User: The target is a bacterial 5-hydroxyisourate hydrolase: MAAPPPTISTHVLDLGRGEPATGVPVAIFRLSPAGQPELLGEMTTDPDGRVVDLLGGAELIAGDYQLVFDMAAYADDQGAEPAFFENLALGFRIDDVGRGYHVPLLLSPFGVSSYRGS
The starting minibinder is: GALVPVENSRDENGNDFIPILQRRPDNEEEAREQLERLRKEREFVEREEGDDEQQDRVFDIAEEFLRRALRELRREERRRQ

The predicted pose of the binder on its target:
Amino acid sequence: MAAPPPTISTHVLDLGRGEPATGVPVAIFRLSPAGQPELLGEMTTDPDGRVVDLLGGAELIAGDYQLVFDMAAYADDQGAEPAFFENLALGFRIDDVGRGYHVPLLLSPFGVSSYRGS
Amino acid sequence: GALVPVENSRDENGNDFIPILQRRPDNEEEAREQLERLRKEREFVEREEGDDEQQDRVFDIAEEFLRRALRELRREERRRQ
Repeated sequence: MAAPPPTISTHVLDLGRGEPATGVPVAIFRLSPAGQPELLGEMTTDPDGRVVDLLGGAELIAGDYQLVFDMAAYADDQGAEPAFFENLALGFRIDDVGRGYHVPLLLSPFGVSSYRGS
Repeated sequence: GALVPVENSRDENGNDFIPILQRRPDNEEEAREQLERLRKEREFVEREEGDDEQQDRVFDIAEEFLRRALRELRREERRRQ
């Protein structure tokens, strides 16, 4: 049984509702050495609040990445008040391409948190 | 209150990572509500993501921020009396 290729994943949890955040638009970029963004993919979180492969099958390459979550679209889809944070961007650096990277996003009425998951 | 950074946005190697943002409560009652909700949020995240050391760190930092805010608000309340 072959292991899947290393990739980048996310999991968005709506802590205010106590549910996964379904249907959140997520864009992923890699920055060139000159700092210019290259769009690698645009996806939405699944019913479990996940995007399991933000690279869409592409090879994981070392570099600086940005994930951009469209919080305004999510809030509108939920019929909620307009989001204060219209977009949330997570910047991180990947050097070791031999492993995958999991980046949860925790949305609370009182705060926002993220971290590199194990 | 306003959302404020609670954690440094860079590690010792200069890598970017997202700060932990937490809304400072405006009064003692709100601080207690946020602490109670934080406990429920931790349980939910543990169910969804399992146990994780960085996850625990995130919730521990948020809890300490709120407990510090609660102590400050109690001190402010006493001064007004």
Where do they meet?

Model: A binder strand pairs with the target's backbone around Phe110 and Val112. The binder's first helix covers target Leu13 and Leu15 and reaches His11 and His102, while its second rests on target Tyr115. All structures and outcomes here are computed, not measured. Each step edits the parent, the best binder so far.

User: What is the expected outcome of Arg37→Phe with Val45→Ala?

Model: Probably diminished binding. In the first helix, Phe37 keeps target Phe110 and adds Gly16 and Pro109, but Ala45 gives up packing on target Leu13, Leu15 and Leu106. Leaving that hydrophobic patch underfilled may outweigh the additions.

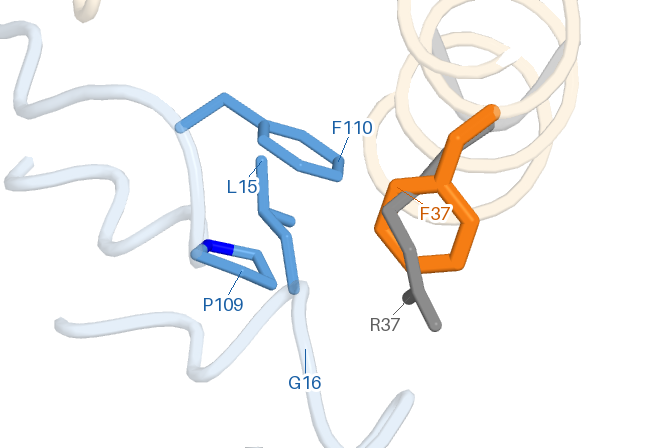
Arg37→Phe near target Gly16, Pro109 and Phe110, with the old side chain gray, the new orange and the target blue. Here and below, any dashes link polar atoms that lie close in one sampled model; the text follows the consensus of the predictions, so the two can differ.

User: Do Gln22→Ala, Gln34→Arg and Gln55→Gly make a stronger or weaker binder?

Model: Neither, it is predicted about on par with the parent. Ala22 drops a hydrogen bond to target Phe110's backbone, while Arg34 still packs on that residue. Gly55 loses packing and a hydrogen bond with target Tyr115. Those contacts seem dispensable.

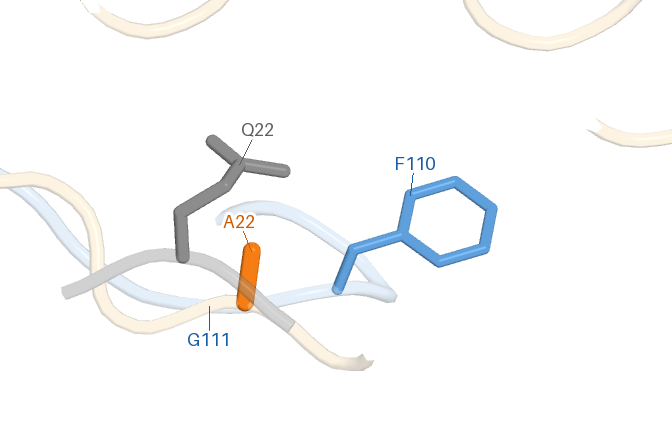
Gln22→Ala beside target Phe110 and Gly111.

User: What affinity change is expected for Asp16→Asn with Gln55→Arg?

Model: A predicted decrease. Loop residue Asp16 only grazes target Gly91, Phe92 and Arg93, while Gln55 bonds to target Tyr115. The variant cannot be placed reliably, so the cause is unclear.

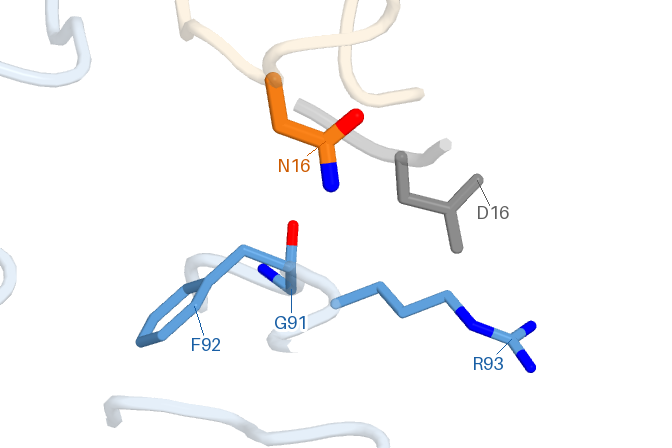
Asp16→Asn near target Gly91, Phe92 and Arg93, overlaid on the parent's pose.

User: Should Arg23→Gly, Glu41→Val and Phe44→Tyr count as a gain?

Model: No, the predicted loss is large. In the parent, Arg23 holds target Phe110, Glu41 meets target Leu15 and Ser108, and Phe44 covers target Leu13, Leu15, Gly18 and Glu19. The variant's placement is uncertain, and no single edit can be blamed.

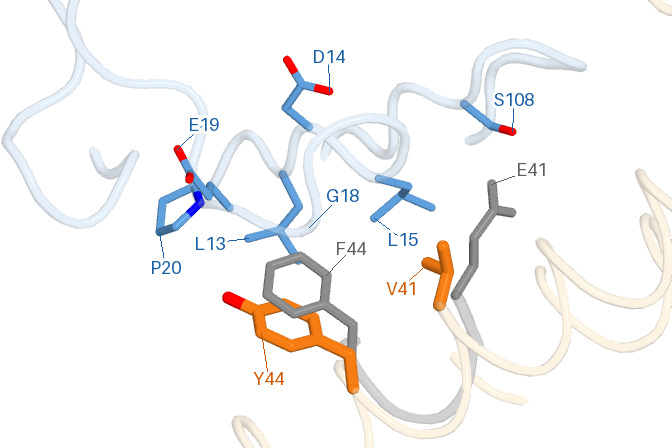
Phe44→Tyr and Glu41→Val near target Leu13, Leu15 and Ser108, overlaid on the parent's pose.

User: What is expected from Ile18→Val with Ile20→Val?

Model: Probably unchanged binding. Both strand residues lose a methyl group. Val18 gives up packing on target Leu90 and Ser114, while Val20 settles against target Ser113, perhaps an even trade.

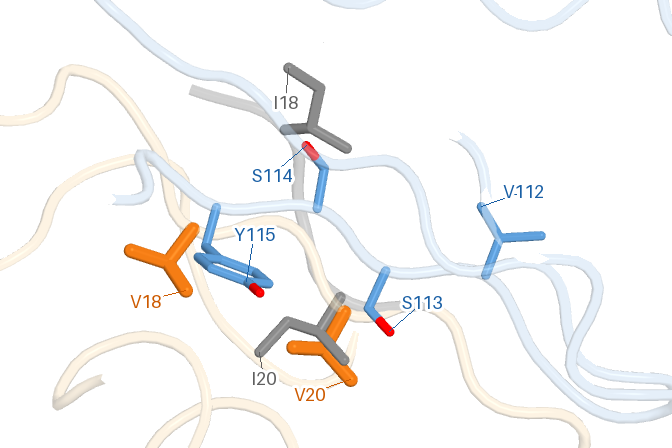
Ile18→Val and Ile20→Val near target Ser113 and Ser114, with the parent overlaid on the new pose.

User: Stronger or weaker with Arg37→Ile, Glu41→His and Phe44→Tyr?

Model: Much weaker, by prediction. These first-helix positions face target Phe110, Leu15 and Leu13 in the parent, but the new contacts are too uncertain to read. Tyr44 and the removal of Glu41 again come together, leaving both under suspicion.

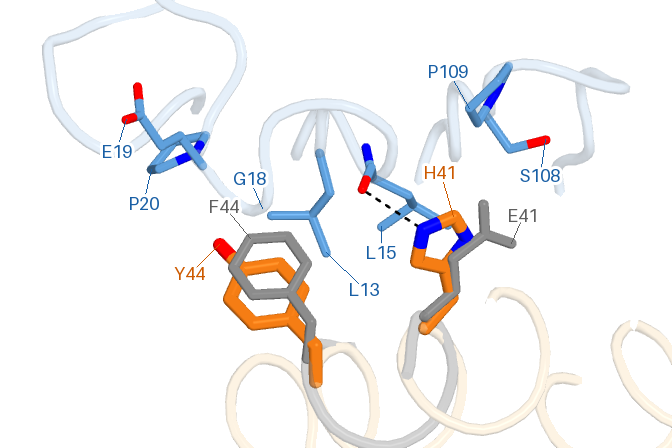
Phe44→Tyr and Glu41→His near target Leu13, Leu15 and Ser108.

User: How should affinity change with Pro19→Phe and Gln55→Gly?

Model: A large increase is predicted, and this becomes the parent. Pro19 only brushes target Val112, whereas Phe19 packs on target Leu90 and forms a backbone hydrogen bond with target Ser114. Proline lacks an amide hydrogen, so replacing it plausibly extends the strand pairing. Nearby, binder Phe17 gains packing on target Ser114, and binder Asp16 a salt bridge with target Arg116. Gly55 again largely lets go of target Tyr115, making position 19 the likelier contributor.

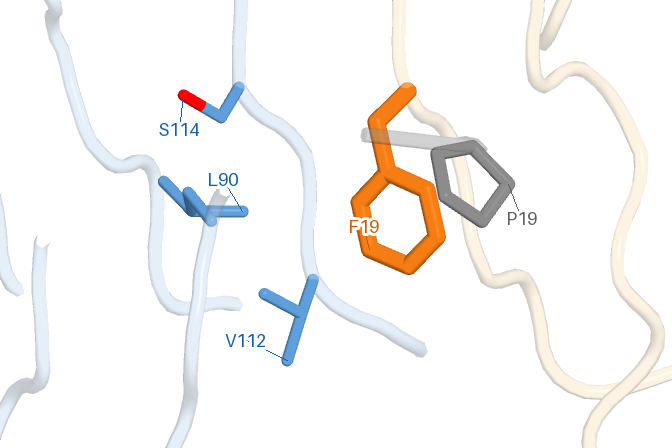
Pro19→Phe beside target Leu90, Val112 and Ser114.

User: Is Ile18→Tyr with Gln22→Phe and Gln34→Met a gain?

Model: No, it is predicted to lose binding. Tyr18 adds packing on target Tyr115, Phe22 swaps its hydrogen bond to target Phe110 for packing, and Met34 stays against Phe110. Extra hydrophobic bulk does not pay here, and the contacts do not show why.

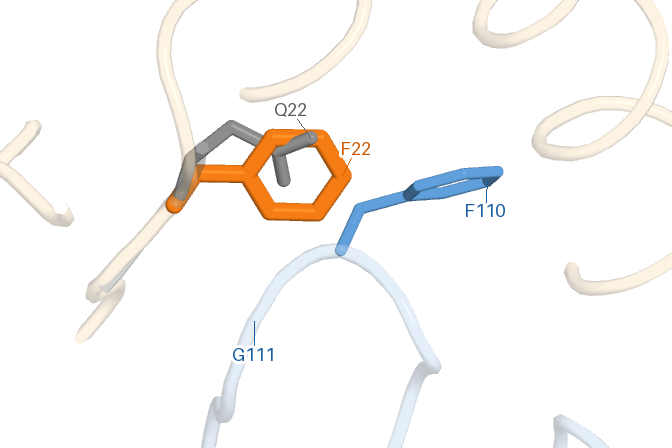
Gln22→Phe beside target Phe110 and Gly111.

User: What is the likely outcome of Asn15→Glu with Phe19→Ile?

Model: Probably little change in binding. Loop residue 15 trades a hydrogen bond to target Asp95's backbone for one to Asp96's. It gains a salt bridge with target Arg99, perhaps offset by Asp95's nearby negative charge. Ile19 loses target Leu90 but keeps the backbone bond to Ser114, suggesting that pairing matters more than the ring.

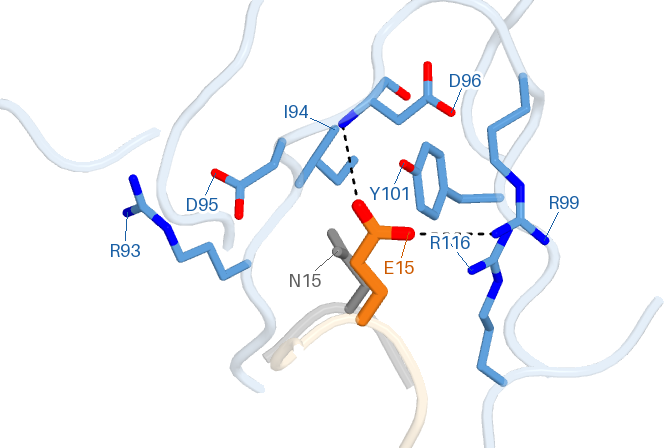
Asn15→Glu among target Asp95, Asp96 and Arg99.

User: Are Gln22→Ala, Gln34→Arg and Gln54→Asn stronger or weaker than the parent?

Model: Stronger in the prediction, so all three carry forward. The shorter Asn54, in the second helix, keeps packing on target Tyr115 and adds a hydrogen bond to target Arg116's backbone. Binder Asp52 now packs on target Gly117. Ala22 loses its bond to target Phe110, while Arg34 stays in contact there. Those two appeared earlier in a neutral step, which points to Asn54 without isolating it.

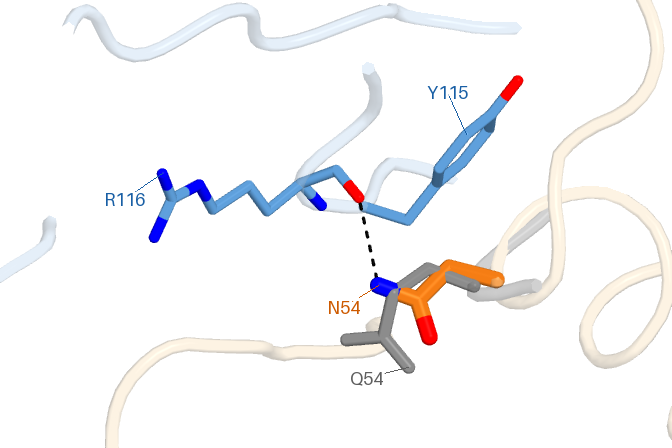
Gln54→Asn beside target Tyr115 and Arg116.

User: What happens to affinity with Ile18→Val, Glu30→Arg and Glu49→Met?

Model: A large decrease is expected. Position 18 stays marginal, and Arg30 loses a faint contact with target Phe110. Met49 packs on target His11, Leu13 and Pro104 but cannot reproduce glutamate's hydrogen bonds to target His11 and His102. That is the likeliest cost, especially as Val18 was tolerated earlier.

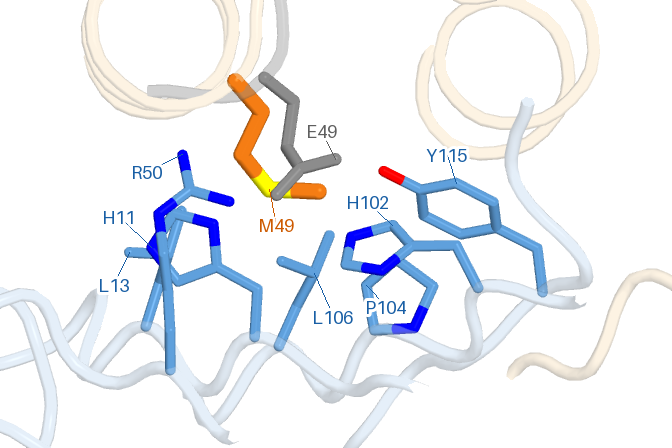
Glu49→Met near target His11, Leu13, His102 and Pro104.

User: Do Arg23→Gln, Val45→Ile and Glu49→Pro gain binding?

Model: No, predicted binding falls sharply. Gln23 keeps the backbone bond to target Phe110, and Ile45 trades target Leu106 for Leu15. Pro49 abandons both target histidines and may distort the helix, since binder Glu48 also loses its bond to target Arg50. Again, losing Glu49 looks costly.

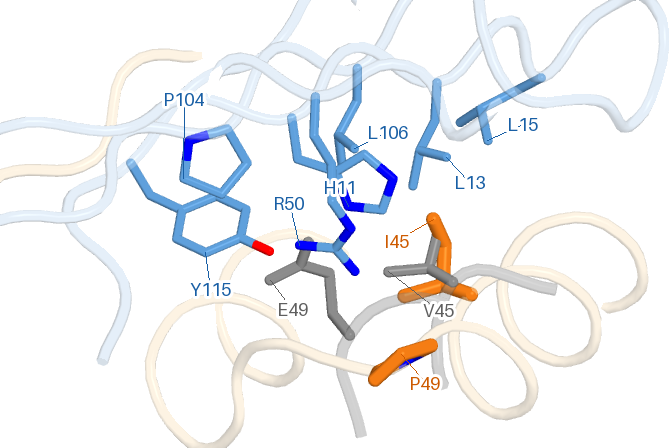
Glu49→Pro and Val45→Ile near target His11, Leu13, Arg50 and Leu106.

User: What should follow from Asn15→Leu with Asn54→Gly?

Model: Probably reduced binding. Both asparagines take part in hydrogen bonds with target Arg116, and neither replacement does. Gly54 also loses packing on target Tyr115, and binder Asp52 leaves target Gly117. Together they seem to loosen the hold on the target's tail.

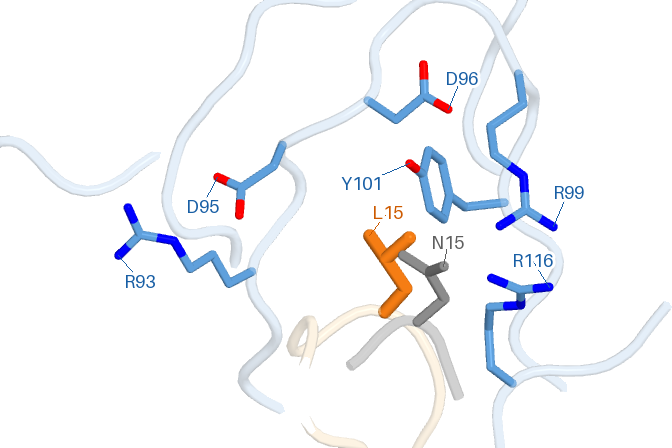
Asn15→Leu near target Arg99, Tyr101 and Arg116.

User: Is Glu41→Val with Glu48→His stronger or weaker?

Model: Weaker, as modelled. Val41 still packs on target Leu15. His48 keeps target His11, Leu13 and Arg50 and adds Pro20. The contacts do not explain the drop, though removing two negative charges might matter.

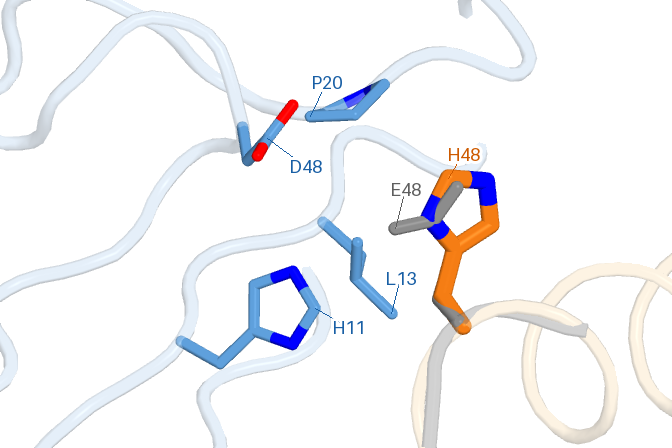
Glu48→His near target His11, Leu13 and Pro20.

User: What affinity change comes with Ala22→Val and Glu41→Leu?

Model: A steep predicted decrease. Val22 only skims target Phe110 and Gly111, and Leu41 packs on target Leu15, much as before. Elsewhere, binder Phe19 loses target Leu90 and binder Asp52 loses target Gly117, hinting at a small shift of the binder.

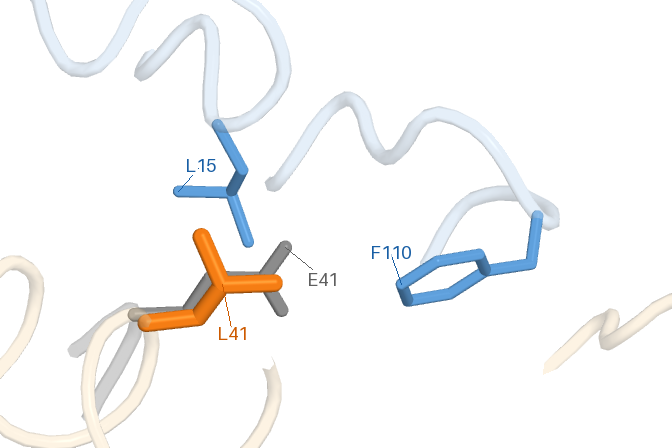
Glu41→Leu near target Leu15 and Phe110.

User: Should Leu21→Lys with Phe44→Leu be considered a gain?

Model: No, predicted binding is neutral. Lys21 loses packing on target Phe85 and Val112 but keeps the backbone bond to Val112. Leu44 retains only target Gly18, losing Leu13, Leu15 and Glu19. This packing appears less essential than its extent suggests.

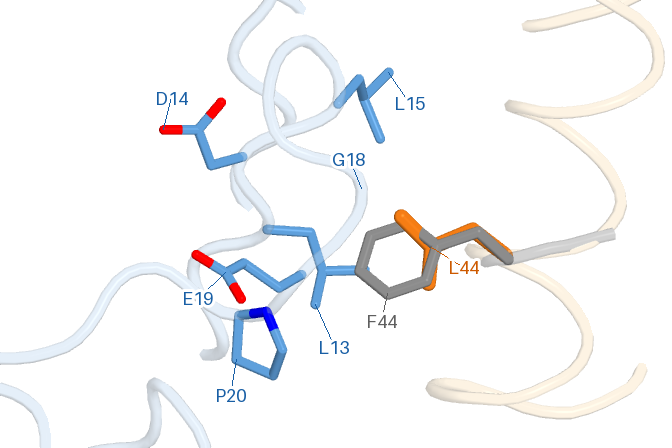
Phe44→Leu near target Leu13, Leu15, Gly18 and Glu19.

User: Which design is best overall?

Model: The one carrying Pro19→Phe, Gln22→Ala, Gln34→Arg, Gln54→Asn and Gln55→Gly. It is predicted to bind far better than the start, with a confidently modelled interface: GALVPVENSRDENGNDFIFILARRPDNEEEARERLERLRKEREFVEREEGDDENGDRVFDIAEEFLRRALRELRREERRRQ

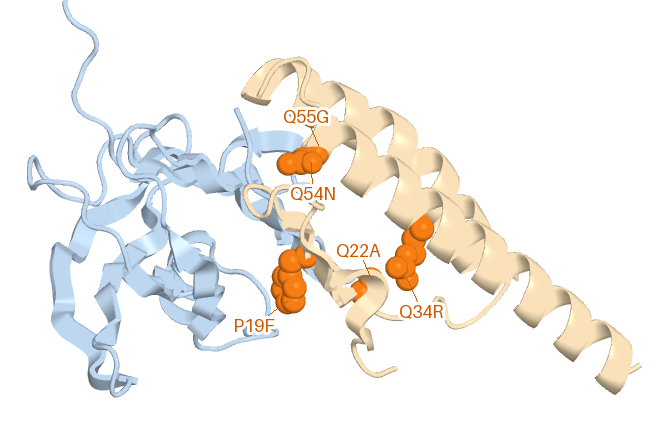
The final complex, with the target pale blue, the binder pale orange and the changed side chains as orange spheres.

User: What does this target want from a binder?

Model: The predictions favor continuous backbone pairing, from binder residues 17, 19, 21 and 23 to target Arg116, Ser114, Val112 and Phe110. Position 19 seems to need a backbone amide hydrogen, with Phe or Ile both serving, and position 21 tolerates Leu or Lys.

On the helices, they favor Glu49 hydrogen-bonding to target His11 and His102, the compact hydrophobic Val45 on target Leu13 and Leu106, and the short polar Asn54 reaching target Arg116's backbone. Position 44 accepts Phe or Leu, and 55 can do without a side chain.

They disfavor proline at 19 and nonpolar residues at 49. More tentatively, since these edits never came alone, avoid Tyr44, anything bulky and hydrophobic at 22, and replacing Glu41, whose every substitution accompanied a predicted loss.